Side-chain edits in a nanobody designed against a Bacteroidota ferredoxin

The target is a ferredoxin from Bacteroidota, with the sequence: MGQITIENLNNKEISNTDNSKSVLDIIHESGIDWMHACGKKGRCTTCKIIVVEGADQLSPIEETEQLLFDAGKLQSGERVACQAKLLGDVKVRVADKNKFPHMTYTA

The starting binder is a nanobody (VHH) of 116 residues: QLQLVESGGGLVQAGGSMRLSCAASGSIIFYTMGWHRQAPGKQRELVAAIYGGRTEYDDSVKGRFTISRDNTKNTVYLQMNSLKVEDTAVYYCARKLGSSYRPSYWGQGTQVTVSS

In silico complex, binder last:
């Protein structure tokens, strides 16, 4: 049902047809490492994505994610990948503090 | 705190048209936005909702009302055509969570009065 482009991983493109999966699950199933310190439960922001394009192609914010915004743990333009589902085409970035040293990023 | 400010209401003859606006003080792009209305002595009811390209309408307004949004202006619109006396109400803008039962942010409302 949509495509994820990861801008600062050399515009890596991931296609998905299952809109029941979280963005994080889609990324992991494609073989790309992504932080998820709280086990994909929406209690932390280590799986955060920075949304560059297609913000309304992610499922709308639900209660769990809203709590992170209310606590000041997410900023405008950010989503928690384990809580967002893919509805269409999006472009995202890995946040600098969530990059792995074993991976090569393009910015 | 998010603020929602409705405008565009007033008096209009039956069969006429009117466009309501709702300006948000912050980003609305990740949220379902809705218009609700409350007639005197009745409960507030959903009129229309929008998220991305998806819209929903109450059966009583389908084909006559159109909800839209401009995310760069953080603004939601309600175009109301073929107005009926029964559409007379205070119209409220709301920011909603997806499947949440948490309270939505509400605007102060704008009066729409349709005269025969």
């Amino acid at each position: 049902m949509g495509q994820i482009t990861i801008e600062n991983l050399n515009n890596k493109e991931i296609s998905n047809t299952d809109n029941s999966k979280s963005v994080l699950d889609i990324i992991h199933e494609s073989g790309i490492d992504w932080m998820h310190a709280c086990g994909k439960k929406g209690r932390c922001t280590t799986c955060k994505i920075i949304v560059v394009e297609g913000a309304d192609q992610l499922s709308p914010i639900e209660e769990t994610e809203q709590l992170l915004f209310d606590a000041g743990k997410l900023q405008s333009g950010e989503r928690v990948a384990c809580q967002a589902k893919l509805l269409g085409d999006v472009k995202v970035r890995v946040a600098d503090k969530n990059k792995f040293p074993h991976m090569t990023y393009t910015a | 705190q998010l603020q929602l400010v409705e405008s565009g209401g007033g008096l209009v003859q039956a069969g006429g048209s009117m466009r309501l606006s709702c300006a948000a003080s912050g980003s609305i792009i990740f949220y379902t936005m809705g218009w609700h209305r409350q007639a005197p002595g009745k409960q507030r009811e959903l009129v229309a909702a929008i998220y991305g390209g998806r819209t929903e309408y109450d059966d009583s307004v389908k084909g006559r009302f159109t909800i839209s949004r401009d995310n760069t202006k953080n603004t939601v619109y309600l175009q109301m055509n073929s107005l009926k006396v029964e559409d007379t109400a205070v119209y409220y803008c709301a920011r909603k969570l997806g499947s949440s039962y948490r309270p939505s942010y509400w605007g102060q409302g704008t009066q729409v009065t349709v005269s025969s």

The site centres on a target loop running from Leu58 to Glu62, flanked by helical residues: Ala55 and Asp56 before it, Glu63 and Gln66 after it. This acidic stretch also offers nonpolar surface at Pro60 and Ile61, and backbone groups available for hydrogen bonding. The starting nanobody meets it with all three of its binding loops, CDR1, CDR2 and CDR3. Residues are numbered sequentially along each chain. All structures and outcomes described here are computed predictions, and none has been tested experimentally.

The first design carries I29V/K96I. In the starting binder, Ile29 of CDR1 rests against target Ala55, while Lys96 of CDR3 has no lasting contact with the target. Predicted binding is stronger, and both edits are carried forward. Val29 still meets target Ala55, and Ile96 stays out of the interface. The contacts do not explain the gain, and neither edit can be credited alone.

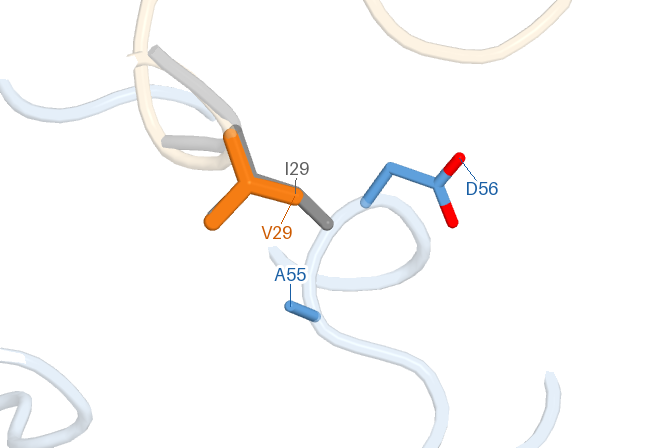
I29V beside target Ala55 and Asp56, with the old side chain in gray, the new one in orange and target residues in blue. Only one of the repeated predictions is pictured each time, with dashes for its possible hydrogen bonds; the text goes by what most predictions agree on, which may be fewer bonds.

F30S replaces a CDR1 phenylalanine that lies against target Val51, Ala55, Ile61, Gly77 and Arg79 and forms a backbone-to-backbone hydrogen bond with Ile61. The design is predicted to bind more tightly and becomes the best design so far. Ser30 touches only target Ile61, but it preserves the hydrogen bond, which needs no particular side chain. The ring may fit its partly polar surroundings less well than its broad contact suggests, so that a small polar residue serves better.

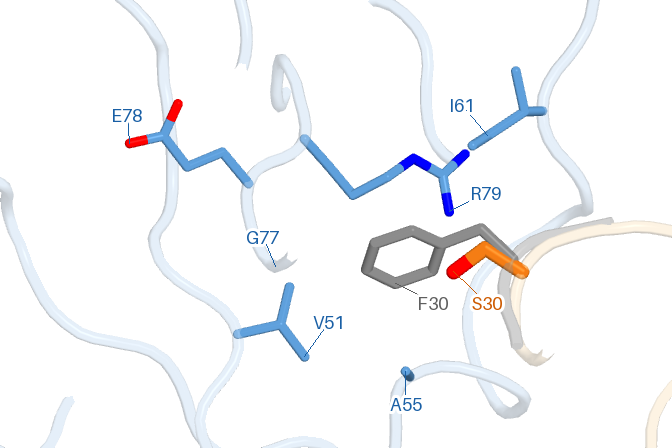
F30S with target Val51, Ala55, Ile61, Gly77 and Arg79.

In CDR2, E56S removes the charge of binder Glu56, which makes no consistent contact with the target. Predicted binding is essentially unchanged, and the edit is not kept. Ser56 does not engage the target either. Removing a negative charge might be expected to help against an acidic site, but this position is probably too remote to matter.

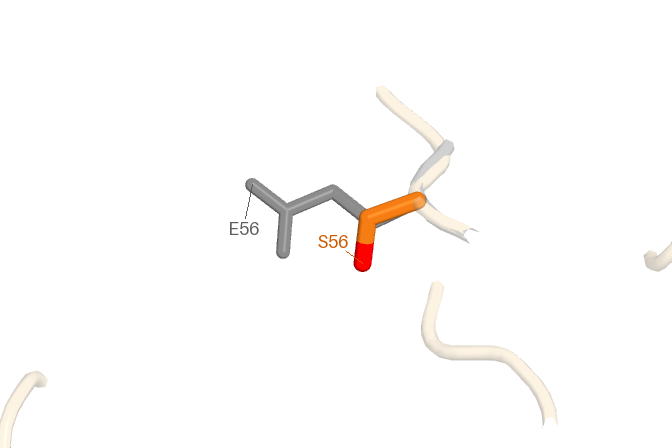
E56S, with no target residue near enough to be drawn.

G52K/R102H alters CDR2 and CDR3 together. Binder Gly52 only grazes target Asp56, whereas binder Arg102 lies against target Glu63 and forms a salt bridge with it. Predicted binding is much weaker, and the pair is discarded. The nanobody can no longer be placed reliably on the target, so its new contacts are unknown. A mostly neutral histidine would be a poor substitute in the salt bridge, and lysine may be too bulky for the glycine position; either could account for the loss.

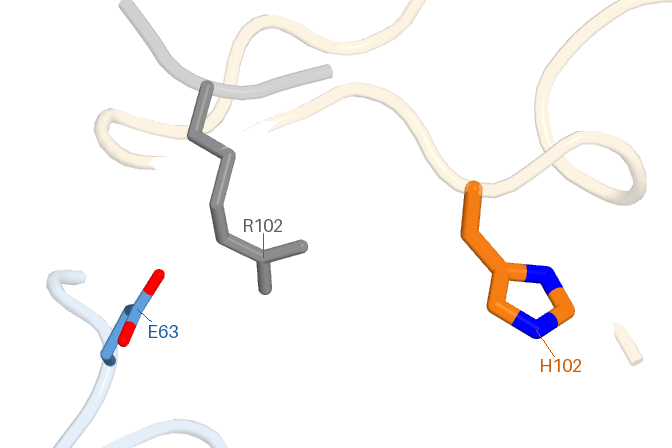
R102H near target Glu63, with the variant superimposed on the earlier design's pose.

Y51T changes a CDR2 tyrosine that stretches along target Asp56, Leu58, Ser59 and Pro60 and hydrogen bonds to the backbone of Ala55 and Leu58. The modelled interface deteriorates, so Tyr51 stays. Thr51 reaches only target Pro60. Although threonine also has a hydroxyl group, it is probably too short to deliver that group to the target backbone or to cover the loop as the ring does.

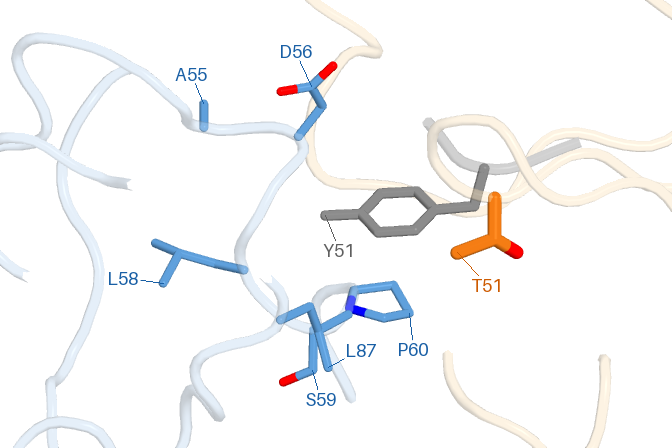
Y51T with target Ala55, Asp56, Leu58, Ser59 and Pro60.

Y51F/R95V removes just the hydroxyl through which binder Tyr51 bonds to the target backbone, and also replaces Arg95 of CDR3, which brushes target Gln66. This design is predicted to bind far more weakly and is set aside. No dependable binding position emerges for it. The missing hydroxyl is a plausible cause, but the exchange of a long, charged arginine for a short, branched valine could matter as much, and the two effects cannot be separated here.

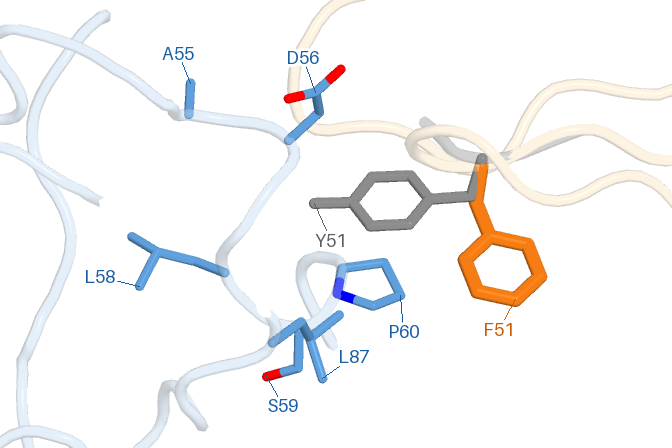
Y51F overlaid on the earlier design's pose, beside target Ala55, Asp56 and Leu58 to Pro60.

Y51L puts an aliphatic side chain in place of the same tyrosine, with its contacts to target Ala55, Asp56 and Leu58 to Pro60. The edit is predicted to impair binding severely and is not retained. Leu51 touches only target Pro60, and over in CDR3, Arg102 stops packing against target Glu63. Hydrophobicity alone appears insufficient at this position. Like threonine, leucine lacks the flat ring and distant hydroxyl that seem to suit the target loop.

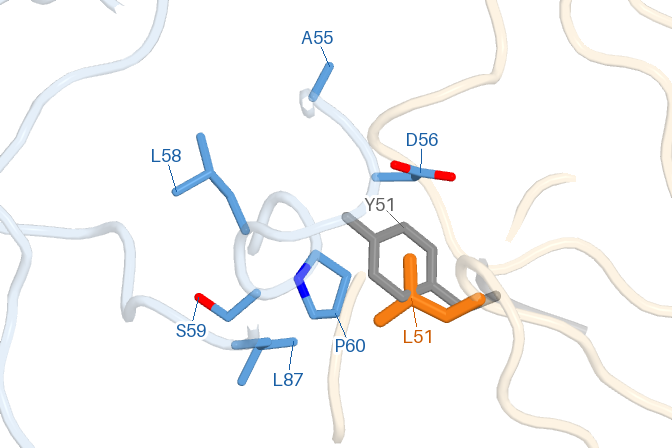
Y51L alongside target Ala55, Asp56, Leu58, Ser59 and Pro60.

L97V/G98F edits neighbouring CDR3 residues. Leu97 sits against target Glu63 and Gln66, and the backbone of Gly98 hydrogen bonds to that of target Ile61. Predicted binding is weaker, and neither edit is kept. Val97 contacts target Glu62 instead, which Phe98 only skims. Binder Tyr101 gains contact with target Glu63, but binder Ser99 loses its backbone hydrogen bond to Glu62 and Arg102 its salt bridge to Glu63. These scattered changes suggest that CDR3 shifts to accommodate the branched valine, the bulky replacement for glycine, or both.

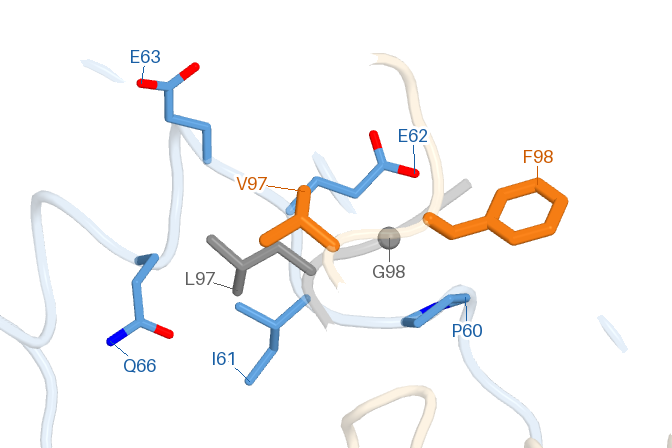
L97V/G98F with target Pro60 to Glu63 and Gln66.

L97R/S99N replaces the binder leucine that meets target Glu63 and Gln66, and a serine that hydrogen bonds to target Glu62 through both backbone and side chain. The modelled interface deteriorates sharply, leaving the best design so far unchanged. Arg97 forms a salt bridge with target Glu63, and Asn99 retains the backbone bond to Glu62. However, binder Gly98 loses its bond to target Ile61, and binder Arg102 no longer packs against Glu63. The new arginine may compete with Arg102 for the same glutamate and draw the loop out of position, although a contribution from Asn99 cannot be excluded.

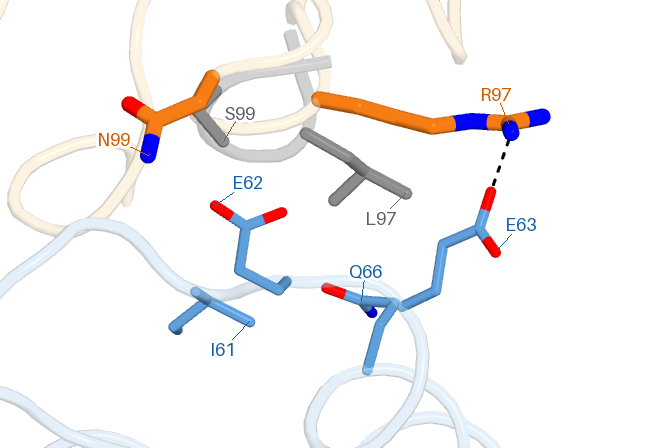
L97R/S99N with target Ile61, Glu62, Glu63 and Gln66.

Y31I replaces the CDR1 tyrosine that lies against target Ile61 and Gln66 and hydrogen bonds to the latter. The design is predicted to bind more weakly, and Tyr31 is retained. Ile31 scarcely reaches target Pro60 and Ile61, and the CDR3 contacts rearrange. Binder Leu97 trades target Gln66 for Glu62, Gly98 moves its backbone bond from target Ile61 to Glu62, and Ser99 loses its own backbone bond to that glutamate. Binder Arg95 now bonds to the backbone of target Ile61. The tyrosine therefore seems both to grip the target and to keep CDR3 aligned with it.

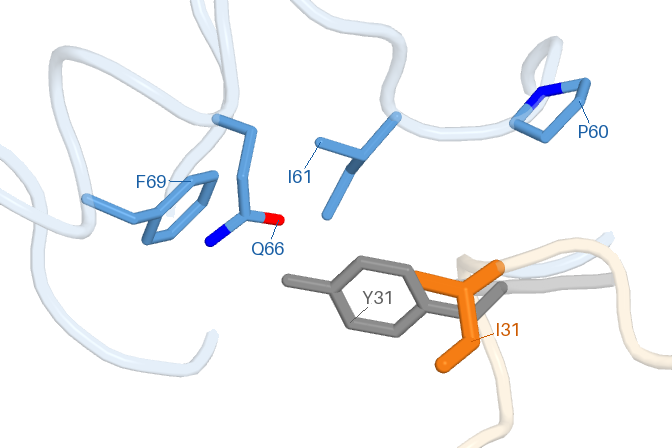
Y31I with target Pro60, Ile61, Gln66 and Phe69.

T32I/S99R changes Thr32 of CDR1, in marginal contact with target Pro60, and Ser99 of CDR3, hydrogen bonded to target Glu62. The modelled interface improves, and this becomes the best design so far. Ile32 settles against target Pro60, while Arg99 loses the serine's hydrogen bonds and hardly touches Glu62. A larger nonpolar side chain probably suits the proline ring, and arginine may add a general attraction to the acidic site, but the share of each is unknown.

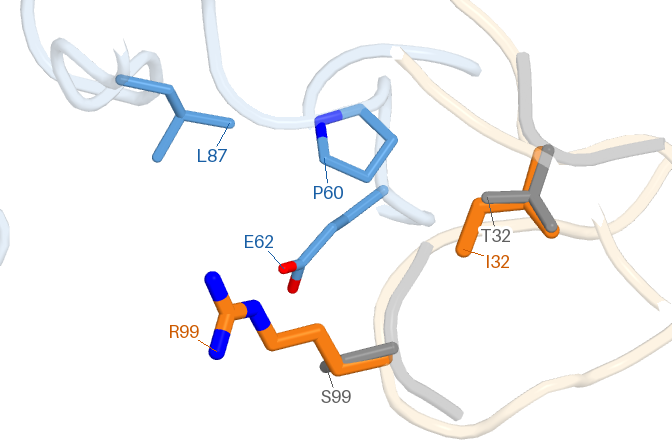
T32I/S99R with target Pro60, Glu62 and Leu87.

S100I replaces the adjacent CDR3 serine, which hydrogen bonds to target Glu63 in the best design so far. Predicted binding is weaker, so the serine stays. Ile100 makes no stable contact with the target. The likely reason is that the serine hydroxyl is well placed to donate a hydrogen bond to the carboxylate, which a hydrocarbon side chain cannot do.

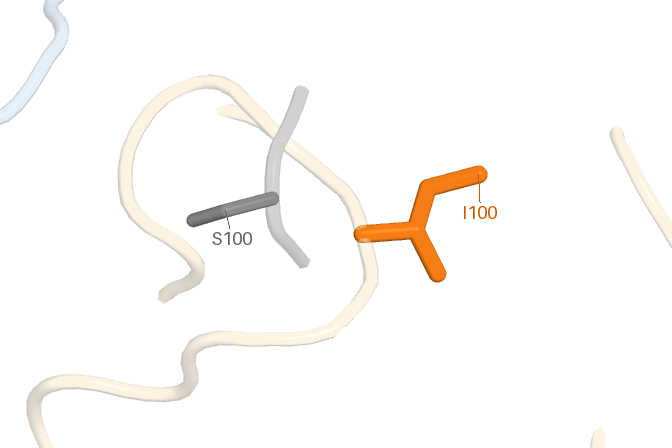
S100I, with the earlier binder superimposed on the new pose and no target residue close enough to be drawn.

V29I/S30F restores the starting residues at two CDR1 positions, where Val29 touches target Ala55 and Ser30 contacts target Ile61 and bonds to its backbone. The pair is predicted to impair binding and is dropped. Ile29 meets the same alanine, and Phe30 keeps the backbone bond while regaining target Val51, Ala55, Gly77 and Arg79. Given the earlier result for F30S alone, phenylalanine is the likelier cause, although the contacts do not reveal why its wider footprint is unfavourable.

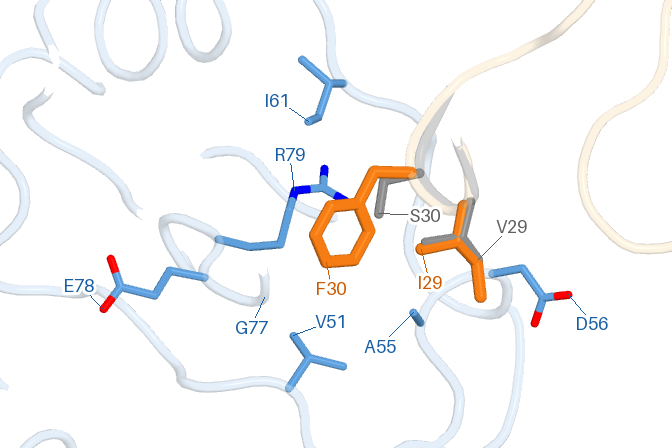
V29I/S30F with target Val51, Ala55, Ile61, Gly77 and Arg79.

Y51N/R102N puts asparagine in place of both binder Tyr51, which covers target Asp56 and Leu58 to Pro60 and bonds to the Leu58 backbone, and binder Arg102, the salt-bridge partner of target Glu63. Predicted binding is far weaker, and the edits are rejected. Asn51 touches only target Pro60, as threonine and leucine did, and Asn102 has no persistent contact. The short, neutral amide apparently supplies neither the reach of the ring nor the charge of the arginine, though the cost of each loss is not resolved.

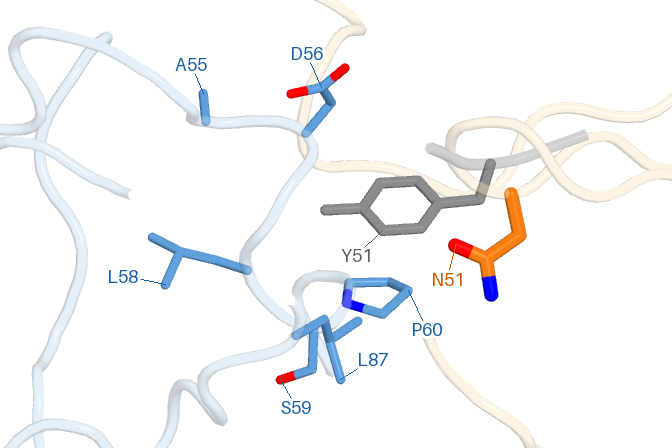
Y51N with target Ala55, Asp56, Leu58, Ser59 and Pro60.

G52A/E56S adds a methyl group to binder Gly52, which lightly touches target Asp56, and again replaces binder Glu56, which lies outside the interface. The design is predicted to bind about as tightly as the best design so far and is not adopted. Ala52 rests against target Asp56, binder Ser56 remains unengaged, and binder Tyr51 loses its packing against target Leu58. Since E56S alone made little difference, alanine appears to be tolerated, perhaps because the contact gained offsets the one lost.

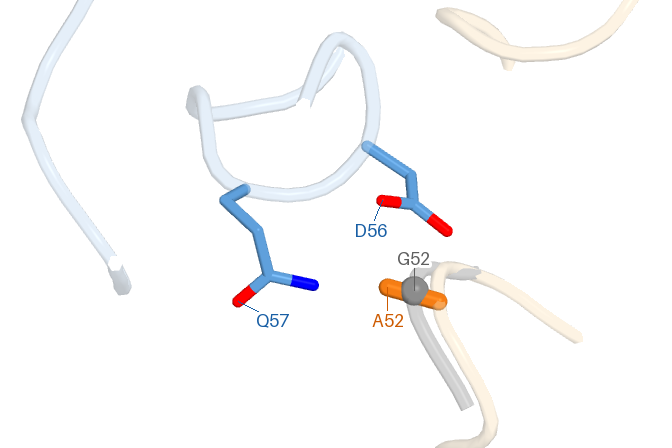
G52A beside target Asp56 and Gln57.

R95G removes the side chain of binder Arg95, which has only a glancing contact with target Gln66. Predicted binding is much weaker, and the arginine is kept. The variant has no reliable placement on the target, a result that so slight a contact does not explain. Arg95 may support the shape of CDR3 or contribute useful positive charge, roles that glycine and valine could both fail to fill. The earlier Y51F/R95V result therefore cannot be taken as proof that the tyrosine hydroxyl is essential.

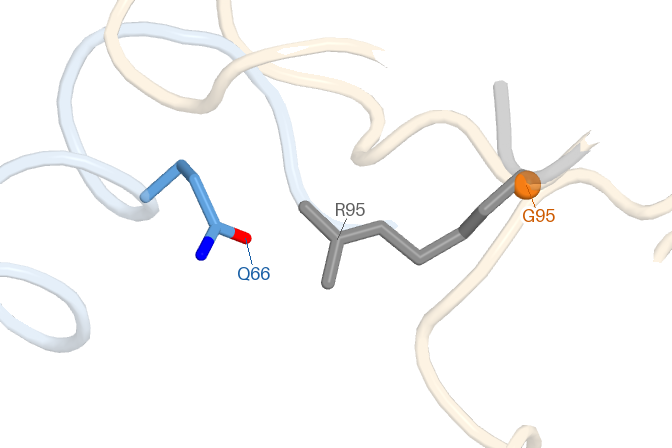
R95G near target Gln66, with the variant overlaid on the earlier design's pose.

S30F/S100R replaces two binder serines: Ser30, which touches target Ile61 and bonds to its backbone, and Ser100, which hydrogen bonds to target Glu63. The design is predicted to bind more weakly, and both serines stay. Phe30 recovers its broad footprint and keeps the backbone bond, and binder Leu97 gains contact with target Ile61. Arg100, despite its complementary charge, finds no lasting partner, perhaps because it is too long to take the serine's place. Either edit could contribute, since earlier single edits favoured serine at both positions.

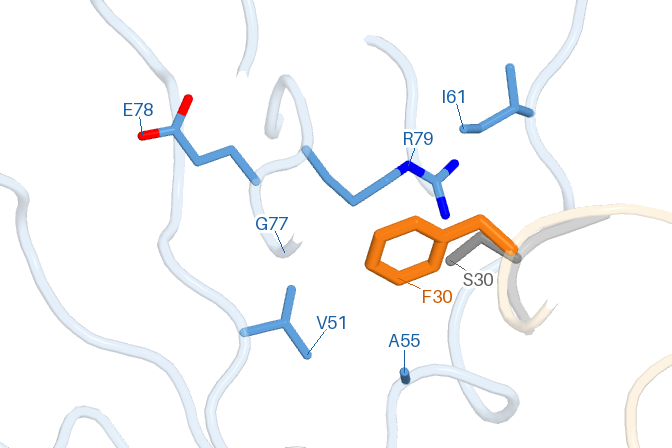
S30F with target Val51, Ala55, Ile61, Gly77 and Arg79.

Y31L/G52R replaces binder Tyr31, which contacts target Ile61 and hydrogen bonds to Gln66, together with binder Gly52 at the edge of target Asp56. The modelled interface deteriorates greatly, and neither edit is carried forward. Leu31 holds only target Ile61, while Arg52 bonds to target Gln57 and lies against Leu87. Binder Arg95 gains a hydrogen bond to target Gln66 and Leu97 a contact with Glu62, but binder Tyr51 loses its packing against target Asp56 and Leu58, and Gly98 its bond to Ile61. That bond also disappeared with Y31I, consistent with Tyr31 positioning CDR3. The large Arg52 may additionally displace its neighbour Tyr51.

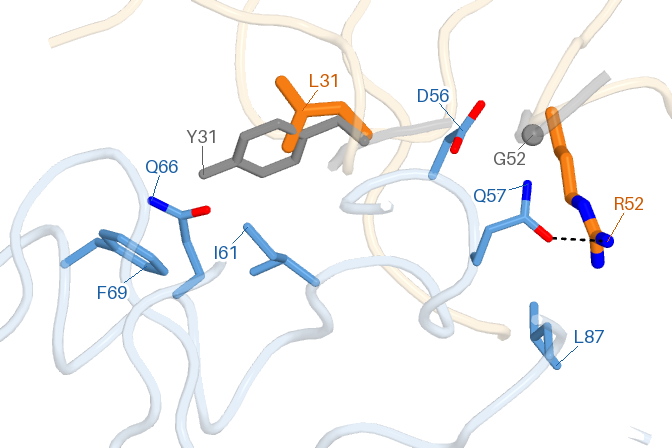
Y31L/G52R with target Asp56, Gln57, Ile61, Gln66 and Leu87.

The best design overall carries I29V/F30S/T32I/K96I/S99R. It is predicted to bind far more tightly than the starting nanobody, with moderate confidence in the modelled interface. Its sequence is: QLQLVESGGGLVQAGGSMRLSCAASGSIVSYIMGWHRQAPGKQRELVAAIYGGRTEYDDSVKGRFTISRDNTKNTVYLQMNSLKVEDTAVYYCARILGRSYRPSYWGQGTQVTVSS

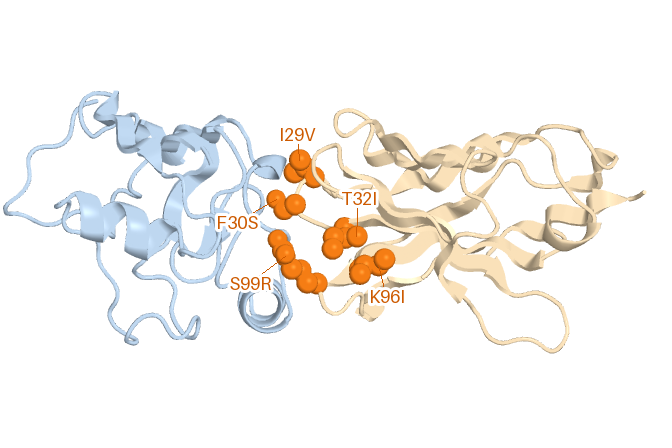
The whole final complex, with the target in pale blue, the binder in pale orange and the side chains that differ from the start as orange spheres.

Against this ferredoxin, the predictions favour a binder that holds the target loop with two tyrosines, Tyr51 along target Asp56 and Leu58 to Pro60, and Tyr31 against target Ile61 and Gln66. The small binder residues Ser30 and Gly98 add backbone bonds to target Ile61. Target Glu63 is best met by a leucine at binder position 97, a short hydroxyl side chain at 100 and an arginine at 102, while a nonpolar residue at 32 appears to suit target Pro60. The predictions also favour keeping binder Arg95, despite its slight contact. They argue against nonaromatic replacements for either tyrosine, against phenylalanine at 30 and, on the evidence of paired edits only, against bulky residues at 52 and 98. Neither a wider footprint nor added positive charge reliably improves predicted binding to this acidic site.